# A two-helix minibinder against a glycosyltransferase from Klebsiella pneumoniae

Target glycosyltransferase sequence: MEPSELQHKIKKILAVGRLTYQKNFHRLINLWSKIDSTGWELCIVGEGDDYESLINLCQRLELNNIKIKKPDKNIQLLYKESSVLVMTSRYEGLPMVLIESKNFGLPVIAFDCKTGPAEIISNDGYLVDYSNDCEFLIKLEKLMFNHELRKELSLNAIKNSKELLL

Starting binder sequence, 63 residues: MTPPEKELKEILRKIHRPLVNAYDDVDKLKKKHPDGKMEKLYRETLDALAAAVRAVRGLILRI

Structure prediction before any mutation:
């Protein structure tokens, strides 16, 4: 993704993965309920056994700016238009979503779960101690409030994606 | 939402953003100068700022 394409980004927070215990989107939705998300949308892309439980949680918390979408859409369009990627997983192996999102200038905030986030996130996002919901909320708010910060992190992500050698 | 509730929410939002920025600035300062002599002061400062952010955030959401 070229730096000039960053102008396509809108106030959308993106989370991608199976709707299962591992990805723990319940934690994400509970965190979302604790911030002033006015003008923002949280988009969760995936499917899995937790779908109904996640829908019920959104209803119970009276959250109407969350969308849960099936993965049958071109995910690259969502990466391109989204402003922040979030990950609240209990554990990971090699979280390819964090690697792929760098190509689209997508700043990341994730809990430091085992394993992968710590090895992938650098000057292009925030790595938060796994037990620290308070820090996660504050760093997410920092990203949401500060367009210039998001632009800086997006440029770093694009640069890091070009330098990533496997 | 009533006019006084709207005005209070506006004031709270104006306080919220600088507190979030201050937390991040102190966190960056701690990382830049990993001096063990300052560790307790950094921790206490971050704890105080986090508590303030949480309180303001909670009030905003109640309105």
């Amino acid at each position: 993704m070229e730096p000039s394409e960053l102008q396509h980004k809108i106030k959308k927070i993106l989370a991608v993965g199976r709707l299962t215990y591992q990805k723990n989107f319940h934690r994400l939705i509970n965190l979302w309920s604790k911030i002033d998300s006015t003008g923002w949308e949280l988009c969760i892309v995936g499917e899995g056994d937790d779908y109904e439980s996640l829908i019920n949680l959104c209803q119970r918390l009276e959250l109407n700016n969350i969308k849960i979408k099936k993965p049958d859409k071109n995910i690259q369009l969502l990466y391109k238009e989204s402003s922040v990627l979030v990950m609240t997983s209990r554990y990971e192996g090699l979280p390819m979503v964090l690697i792929e999102s760098k190509n689209f200038g997508l700043p990341v905030i994730a809990f430091d779960c085992k394993t992968g986030p710590a090895e992938i996130i650098s000057n292009d996002g925030y790595l938060v101690d796994y037990s620290n919901d308070c820090e996660f909320l504050i760093k997410l708010e920092k990203l949401m409030f500060n367009h210039e910060l998001r632009k800086e992190l997006s440029l770093n992500a694009i640069k890091n994606s070009k330098e990533l050698l496997l | 939402m009533t006019p006084p509730e709207k005005e209070l929410k506006e004031i709270l939002r104006k306080i919220h953003r600088p507190l979030v920025n201050a937390y991040d600035d102190v966190d960056k300062l701690k990382k830049k100068h990993p001096d063990g002599k300052m560790e307790k002061l950094y921790r206490e400062t971050l704890d105080a700022l986090a508590a303030a952010v949480r309180a303001v955030r909670g009030l905003i959401l109640r309105i």

The site centred on a target helix bearing Glu135, Leu137, Ile138, Lys139, Glu141, Lys142 and Phe145, with a neighbouring stretch from Lys34 to Thr38. The binder's first helix ran along the target helix, and its second lay over Ile138 and the Lys34 to Asp36 segment. All structures and binding effects described here were computed, and none was measured.

Each mutant was made from the running best and compared with it. Edits always refer to the binder.

## Tyr23, Arg17 and the second helix

The first mutant combined Tyr23Trp and Leu61Glu. Tyr23 had rested on the target's Ile138, and Leu61 on its Lys34 and Ile35. Predicted affinity after these edits stood far below that of the starting design, and the mutant could not be placed reliably on the target. A bulkier ring may have crowded Ile138, or a carboxylate may have suited a nonpolar contact poorly, but the two effects could not be separated.

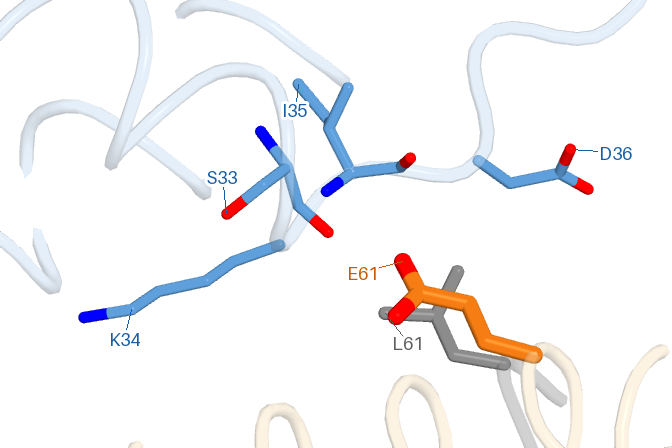
Leu61Glu beside the target's Ser33 to Asp36, with the old side chain gray, the new one orange and target residues blue. In every panel, a dashed line is a polar contact in that particular model; some don't hold up in repeat predictions, and the text doesn't count them.

Arg57Tyr replaced a side chain that lay against the target's Lys34, Ile35 and Leu137 and formed a salt bridge with Glu141. Engineered into the running best, the edit was predicted to loosen binding. No dependable pose emerged. Arginine offers a flexible hydrocarbon stem with a charged tip, and a rigid, neutral ring probably could not serve both purposes.

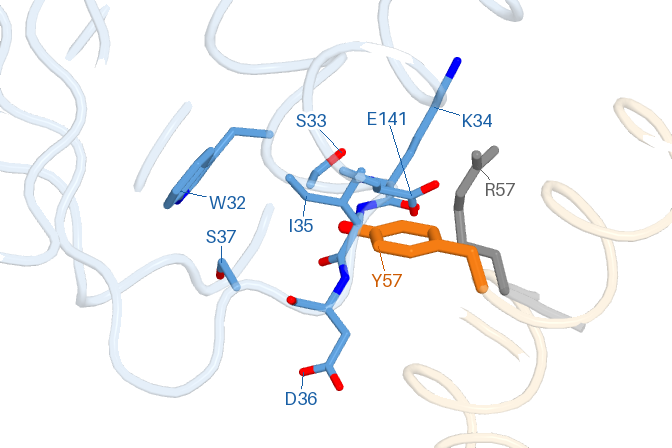
Arg57Tyr laid onto the earlier design's pose, near the target's Lys34, Ile35, Asp36 and Glu141.

Arg54Glu reversed the charge of a second-helix residue that had no lasting contact with the target. When it was introduced, predicted binding improved, and the mutant became the running best. Glu54 made no lasting contact in this model either, so the contacts did not explain the gain. A better charge balance on an arginine-rich helix was one possibility.

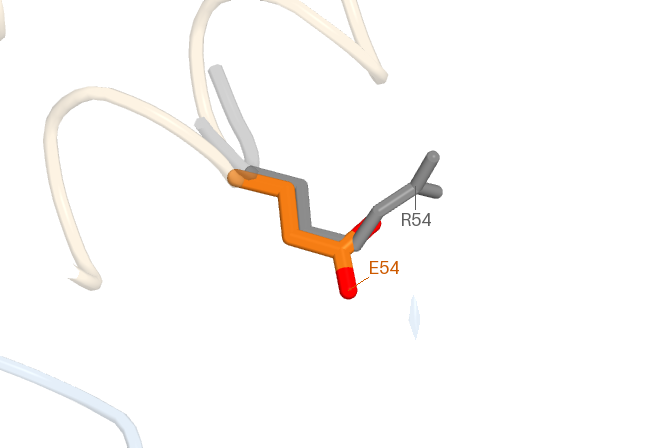
Arg54Glu, with no target residue near enough to be drawn.

Arg17Lys and Leu61Ala came together. Arg17 had leaned on the target's Phe145, while Leu61 covered Lys34 and Ile35. This mutant was predicted to bind less strongly. Lys17 still lay against Phe145 and hydrogen-bonded to its backbone, but Ala61 no longer held contact with the target, and the binder's Arg57 moved off Lys34 and against Glu141. Lost packing at position 61 was the likelier cause, although neither edit was tested alone.

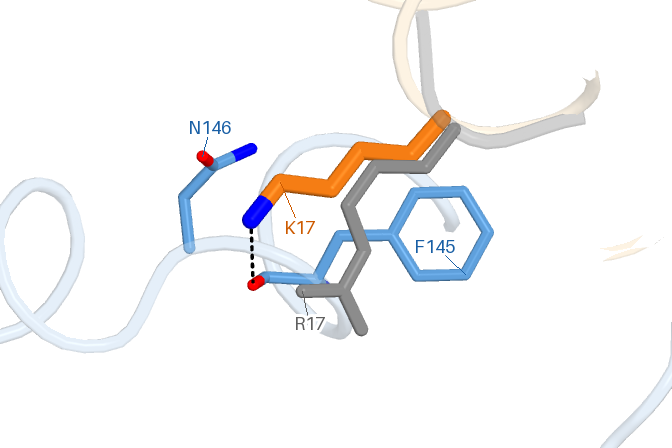
Arg17Lys beside the target's Phe145 and Asn146.

## The first helix, facing Glu135 to Phe145

The next mutant carried His16Leu and Asn21Asp. His16 had touched the target's Phe145 and Glu141, hydrogen-bonding to the latter, and Asn21 had hydrogen-bonded to Lys142. Given both edits, the binder was expected to bind the target better, and both were carried forward. Leu16 kept only the Phe145 contact, Asp21 formed a salt bridge with Lys142, and the binder's Val20 gained contact with Ile138. Turning a neutral hydrogen bond into a charge pair was a plausible benefit, though this mutant alone could not apportion the credit.

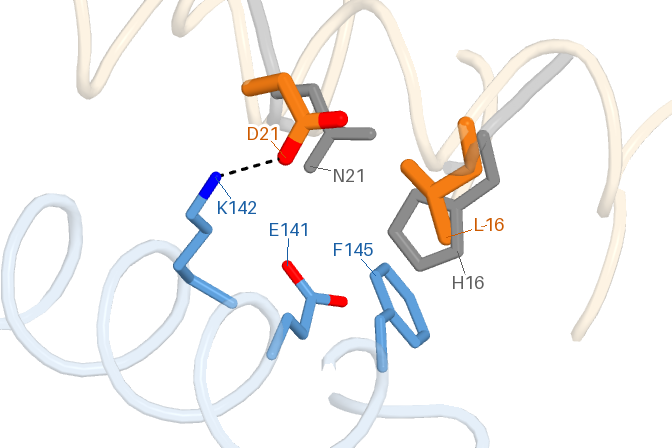
His16Leu and Asn21Asp with the target's Glu141, Lys142 and Phe145.

Lys31Arg altered a residue that sat near the like charge of the target's Lys139. Were the binder to take on this edit, the predicted result would be essentially no change in binding, so Lys31 stayed. Arg31 formed a salt bridge with Glu135 but remained close to Lys139. With the repulsion unrelieved, an extra charge pair at the rim of the site apparently added little.

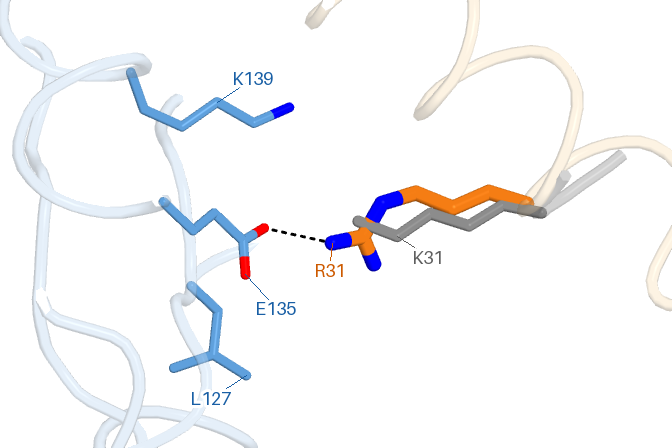
Lys31Arg near the target's Leu127, Glu135 and Lys139.

Leu16Tyr put a large aromatic ring where leucine had touched the target's Phe145. Computed affinity after this edit stood far below that of the running best. The mutant's position on the target was uncertain, so its contacts could not be read. Tyrosine may have been too large for the space beside Glu141 and Phe145.

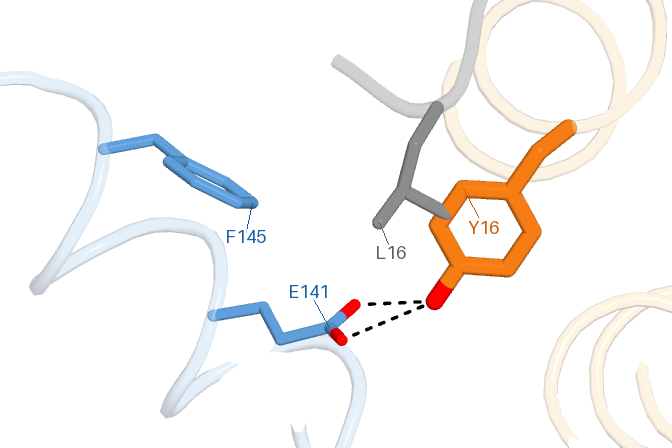
Leu16Tyr beside the target's Glu141 and Phe145.

Tyr23His shrank a ring that, in the running best, lay across the target's Glu135 and Ile138. The edit was predicted to loosen binding greatly. His23 still touched Ile138 but no longer reached Glu135. The smaller, more polar imidazole probably covered this surface less well than tyrosine had.

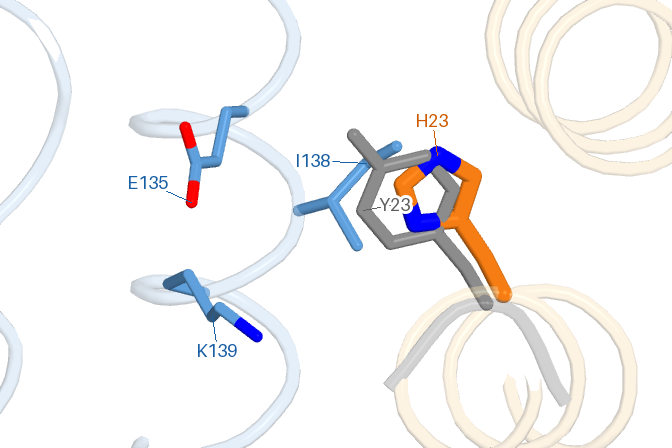
Tyr23His with the target's Glu135, Ile138 and Lys139.

Leu16Glu was paired with Arg17Met. Both original residues had rested on the target's Phe145, and Arg17 also hydrogen-bonded to its backbone. When the pair was introduced, modelled binding was severely weakened. Glu16 sat near the like charge of Glu141, while Met17 kept the ring contact but could not donate the hydrogen bond. Elsewhere on the binder, Val20 lost Glu141 and Phe145, and Arg13 lost its hydrogen bond to Thr38. New contacts, including a salt bridge from the binder's Lys9 to Asp36, evidently did not compensate. Either edit could have been responsible.

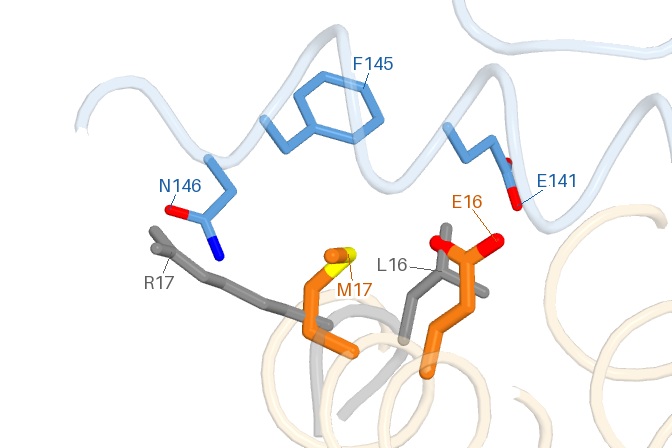
Leu16Glu and Arg17Met near the target's Glu141, Phe145 and Asn146.

Leu16His exchanged the leucine on the target's Phe145 for the original histidine, leaving Asp21 in place. This mutant was predicted to bind about as strongly as the running best, which kept Leu16. His16 touched Phe145 and Glu141 and recovered its hydrogen bond to Glu141, while the binder's Val20 lost Ile138. Since histidine and leucine appeared interchangeable, the earlier gain from the double edit probably came mainly from Asn21Asp.

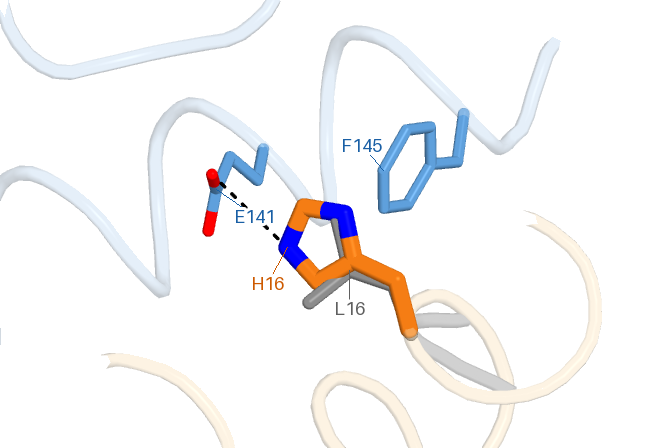
Leu16His beside the target's Glu141 and Phe145.

Val20Ala trimmed a side chain nestled among the target's Ile138, Glu141, Lys142 and Phe145. Given this edit, the binder was expected to bind the target far worse. Ala20 only grazed Ile138. The binder's Asp21 also lost its salt bridge to Lys142, and Leu61 its contact with Ile35, although Lys31 gained a bridge to Glu135. Valine's branched side chain seemed to fill a central hollow and help seat the surrounding contacts.

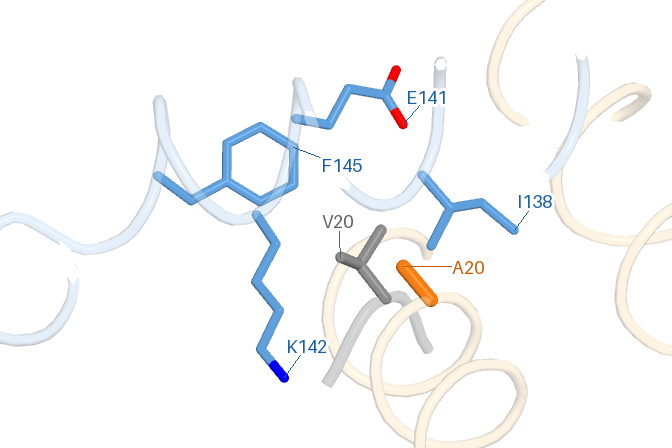
Val20Ala amid the target's Ile138, Glu141, Lys142 and Phe145.

## The second helix, from Ile138 to the Ile35 loop

Arg57Gln removed the charge that paired with the target's Glu141 and shortened the stem lying against Lys34, Ile35 and Leu137. Were the binder to take on this edit, the predicted result would be a large loss of binding. Gln57 hydrogen-bonded to Glu141 and touched Ile35 and Asp36, but left Lys34 and Leu137. As with tyrosine, a neutral side chain seemed unable to replace arginine's combination of reach and charge.

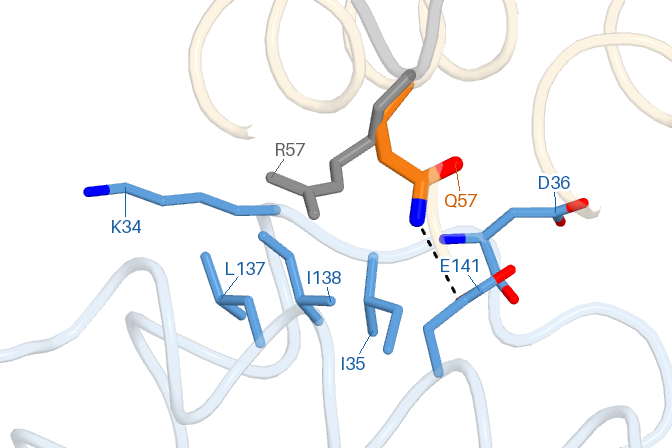
Arg57Gln near the target's Lys34, Ile35, Asp36, Leu137 and Glu141.

Leu16Met and Arg57Met changed both helices at once. Leu16 had touched the target's Phe145, and Arg57 had linked Lys34, Ile35 and Leu137 with Glu141. Predicted affinity after these edits stood far below that of the running best. The binder shifted, with Met16 against the target's Leu164 and Met57 against Ile99, Ile120 and Leu164. Its Arg17 lost the hydrogen bond to Phe145, and its Asp24 the salt bridge to Lys139. Removing the Glu141 charge pair may have unseated it, though Met16 could also have contributed.

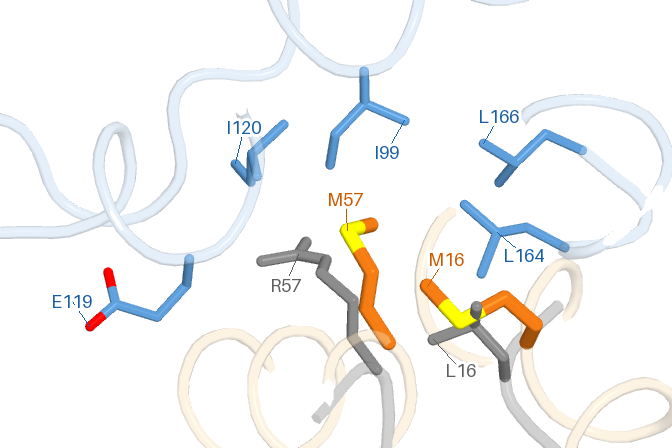
Leu16Met and Arg57Met, with the old binder laid onto the new pose, near the target's Ile99, Ile120 and Leu164.

Val53Thr swapped a methyl for a hydroxyl on a residue touching the target's Ile138. Engineered into the running best, it was predicted to preserve binding, and it was not adopted. Thr53 kept the Ile138 contact, although the binder's Leu61 lost Ile35. The similar branched shape probably mattered more here than the added polarity.

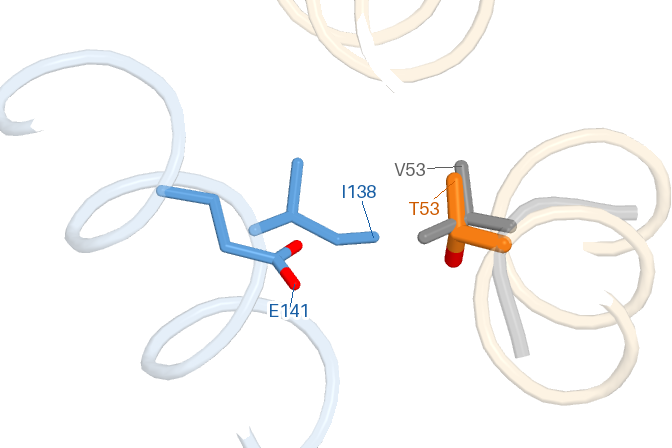
Val53Thr beside the target's Ile138 and Glu141.

Leu61Met lengthened the side chain resting on the target's Lys34 and Ile35. When it was introduced, computed binding improved, and this mutant became the running best. Met61 kept those contacts and extended to Asp36, while the binder's Arg57 let go of Lys34. An unbranched, flexible chain could probably follow the loop more closely than leucine.

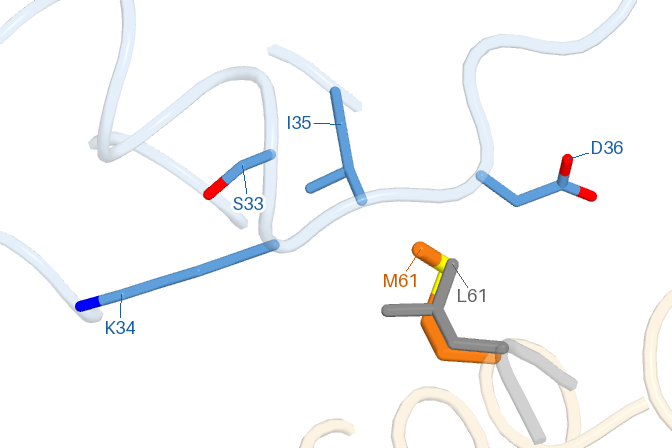
Leu61Met against the target's Ser33, Lys34, Ile35 and Asp36.

Met61Tyr placed an aromatic ring where methionine had covered the target's Lys34 to Asp36. This mutant was predicted to bind far less strongly. Tyr61 kept no persistent contact with the target. Extra size alone was evidently of no use, and the stiff ring probably could not settle against the loop as the aliphatic chains had.

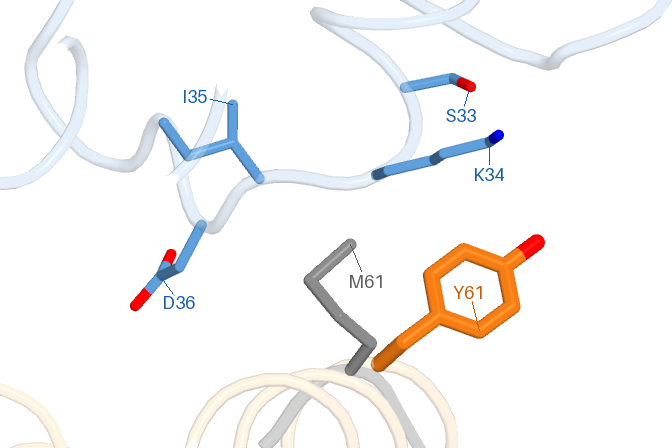
Met61Tyr by the target's Ser33, Lys34, Ile35 and Asp36.

## The patch facing Lys139 and Lys142, and Leu59

Asp24Trp replaced a carboxylate that formed salt bridges with the target's Lys139 and Lys142 and hydrogen-bonded to Tyr126. Given this edit, the binder was expected to bind the target much worse. Trp24 lay against Tyr126, Lys139, Lys142 and Leu149, but the polar bonds were gone, and the binder's Val20 lost Ile138. Broad nonpolar contact appeared to be a poor substitute for a negative charge between the lysines.

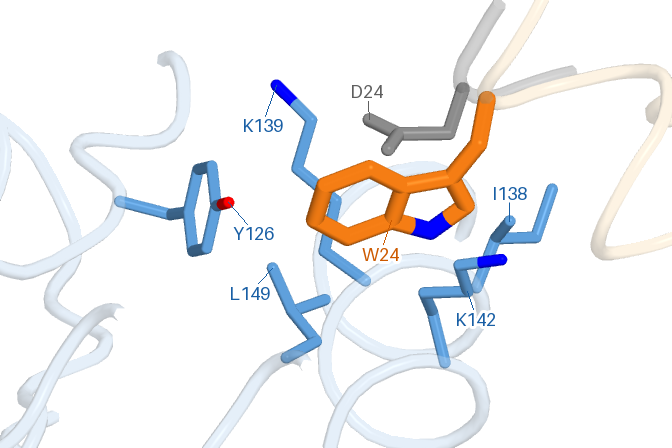
Asp24Trp among the target's Tyr126, Lys139, Lys142 and Leu149.

Leu59Ala shortened a second-helix residue with no sustained target contact. Were the binder to take on this edit, the predicted result would be no appreciable change in binding, and Leu59 was retained. Ala59 also stayed clear of the target. Alanine suits helices well, so it presumably left the binding face undisturbed.

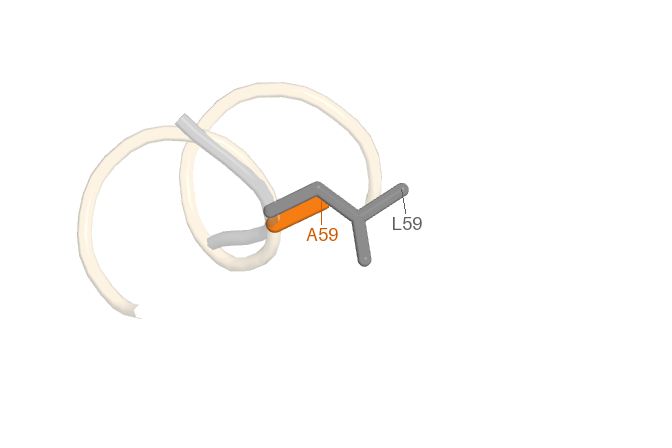
Leu59Ala, with no target residue within drawing distance.

Asp21Tyr and Asp24Asn together neutralized the aspartates that paired with the target's Lys142, of which Asp24 also engaged Lys139 and Tyr126. Predicted affinity after these edits stood far below that of the running best, and no trustworthy pose was found. The result agreed with a need for negative charge here, although the bulk of Tyr21 might also have interfered.

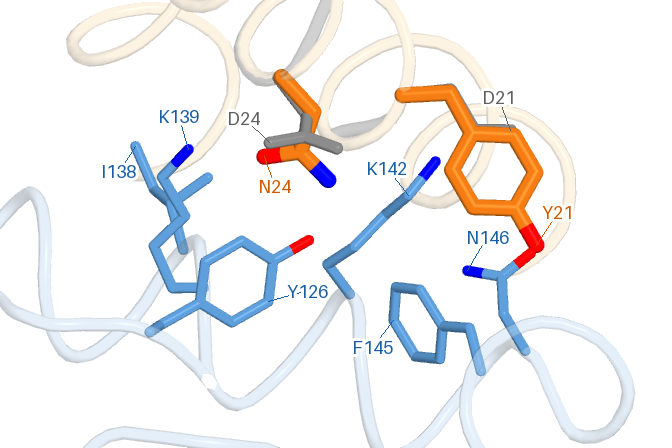
Asp21Tyr and Asp24Asn laid onto the earlier design's pose, near the target's Tyr126, Lys139, Lys142 and Phe145.

## The interface as a whole

The best design carried His16Leu, Asn21Asp, Arg54Glu and Leu61Met. It was predicted to bind far better than the starting design, with a confidently modelled interface. In that model, Glu54 touched the target's Cys134, and Arg17 also hydrogen-bonded to Asn146.

Final binder sequence: MTPPEKELKEILRKILRPLVDAYDDVDKLKKKHPDGKMEKLYRETLDALAAAVEAVRGLIMRI

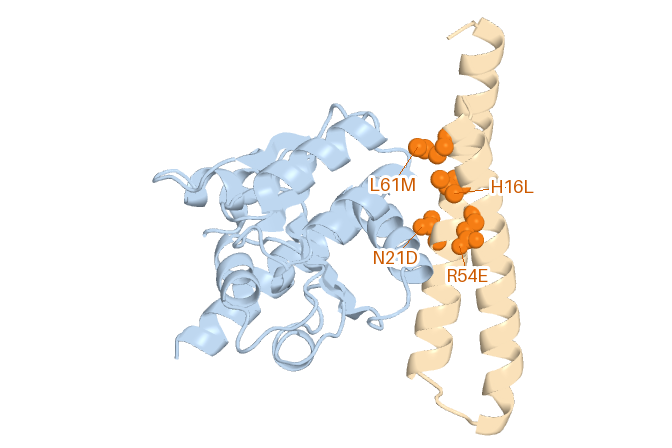
The whole final complex, with the target pale blue, the binder pale orange and the side chains that differ from the start as orange spheres.

The predictions favored a closely fitted nonpolar centre on the binder: Val20 among the target's Ile138, Glu141, Lys142 and Phe145, with Tyr23 over Ile138. Leucine or histidine served at position 16, and valine or threonine at 53. Against the Ile35 loop they favored a flexible aliphatic residue at 61, with methionine ahead of leucine.

Around that centre, they favored complementary charges: Asp21 and Asp24 facing the target's Lys142 and Lys139, and Arg57 reaching Glu141. Glutamate was preferred to arginine at 54, for reasons that remained unclear. Arg17 capped the Phe145 backbone, but was never edited alone. The conservative edit at 31 and the trimming of 59 made little difference.

The changes to avoid, according to the predictions, were shrinking Val20 or Tyr23, removing the charge at 24 or 57, placing tyrosine at 16 or 61, and probably bringing an acid next to the target's Glu141.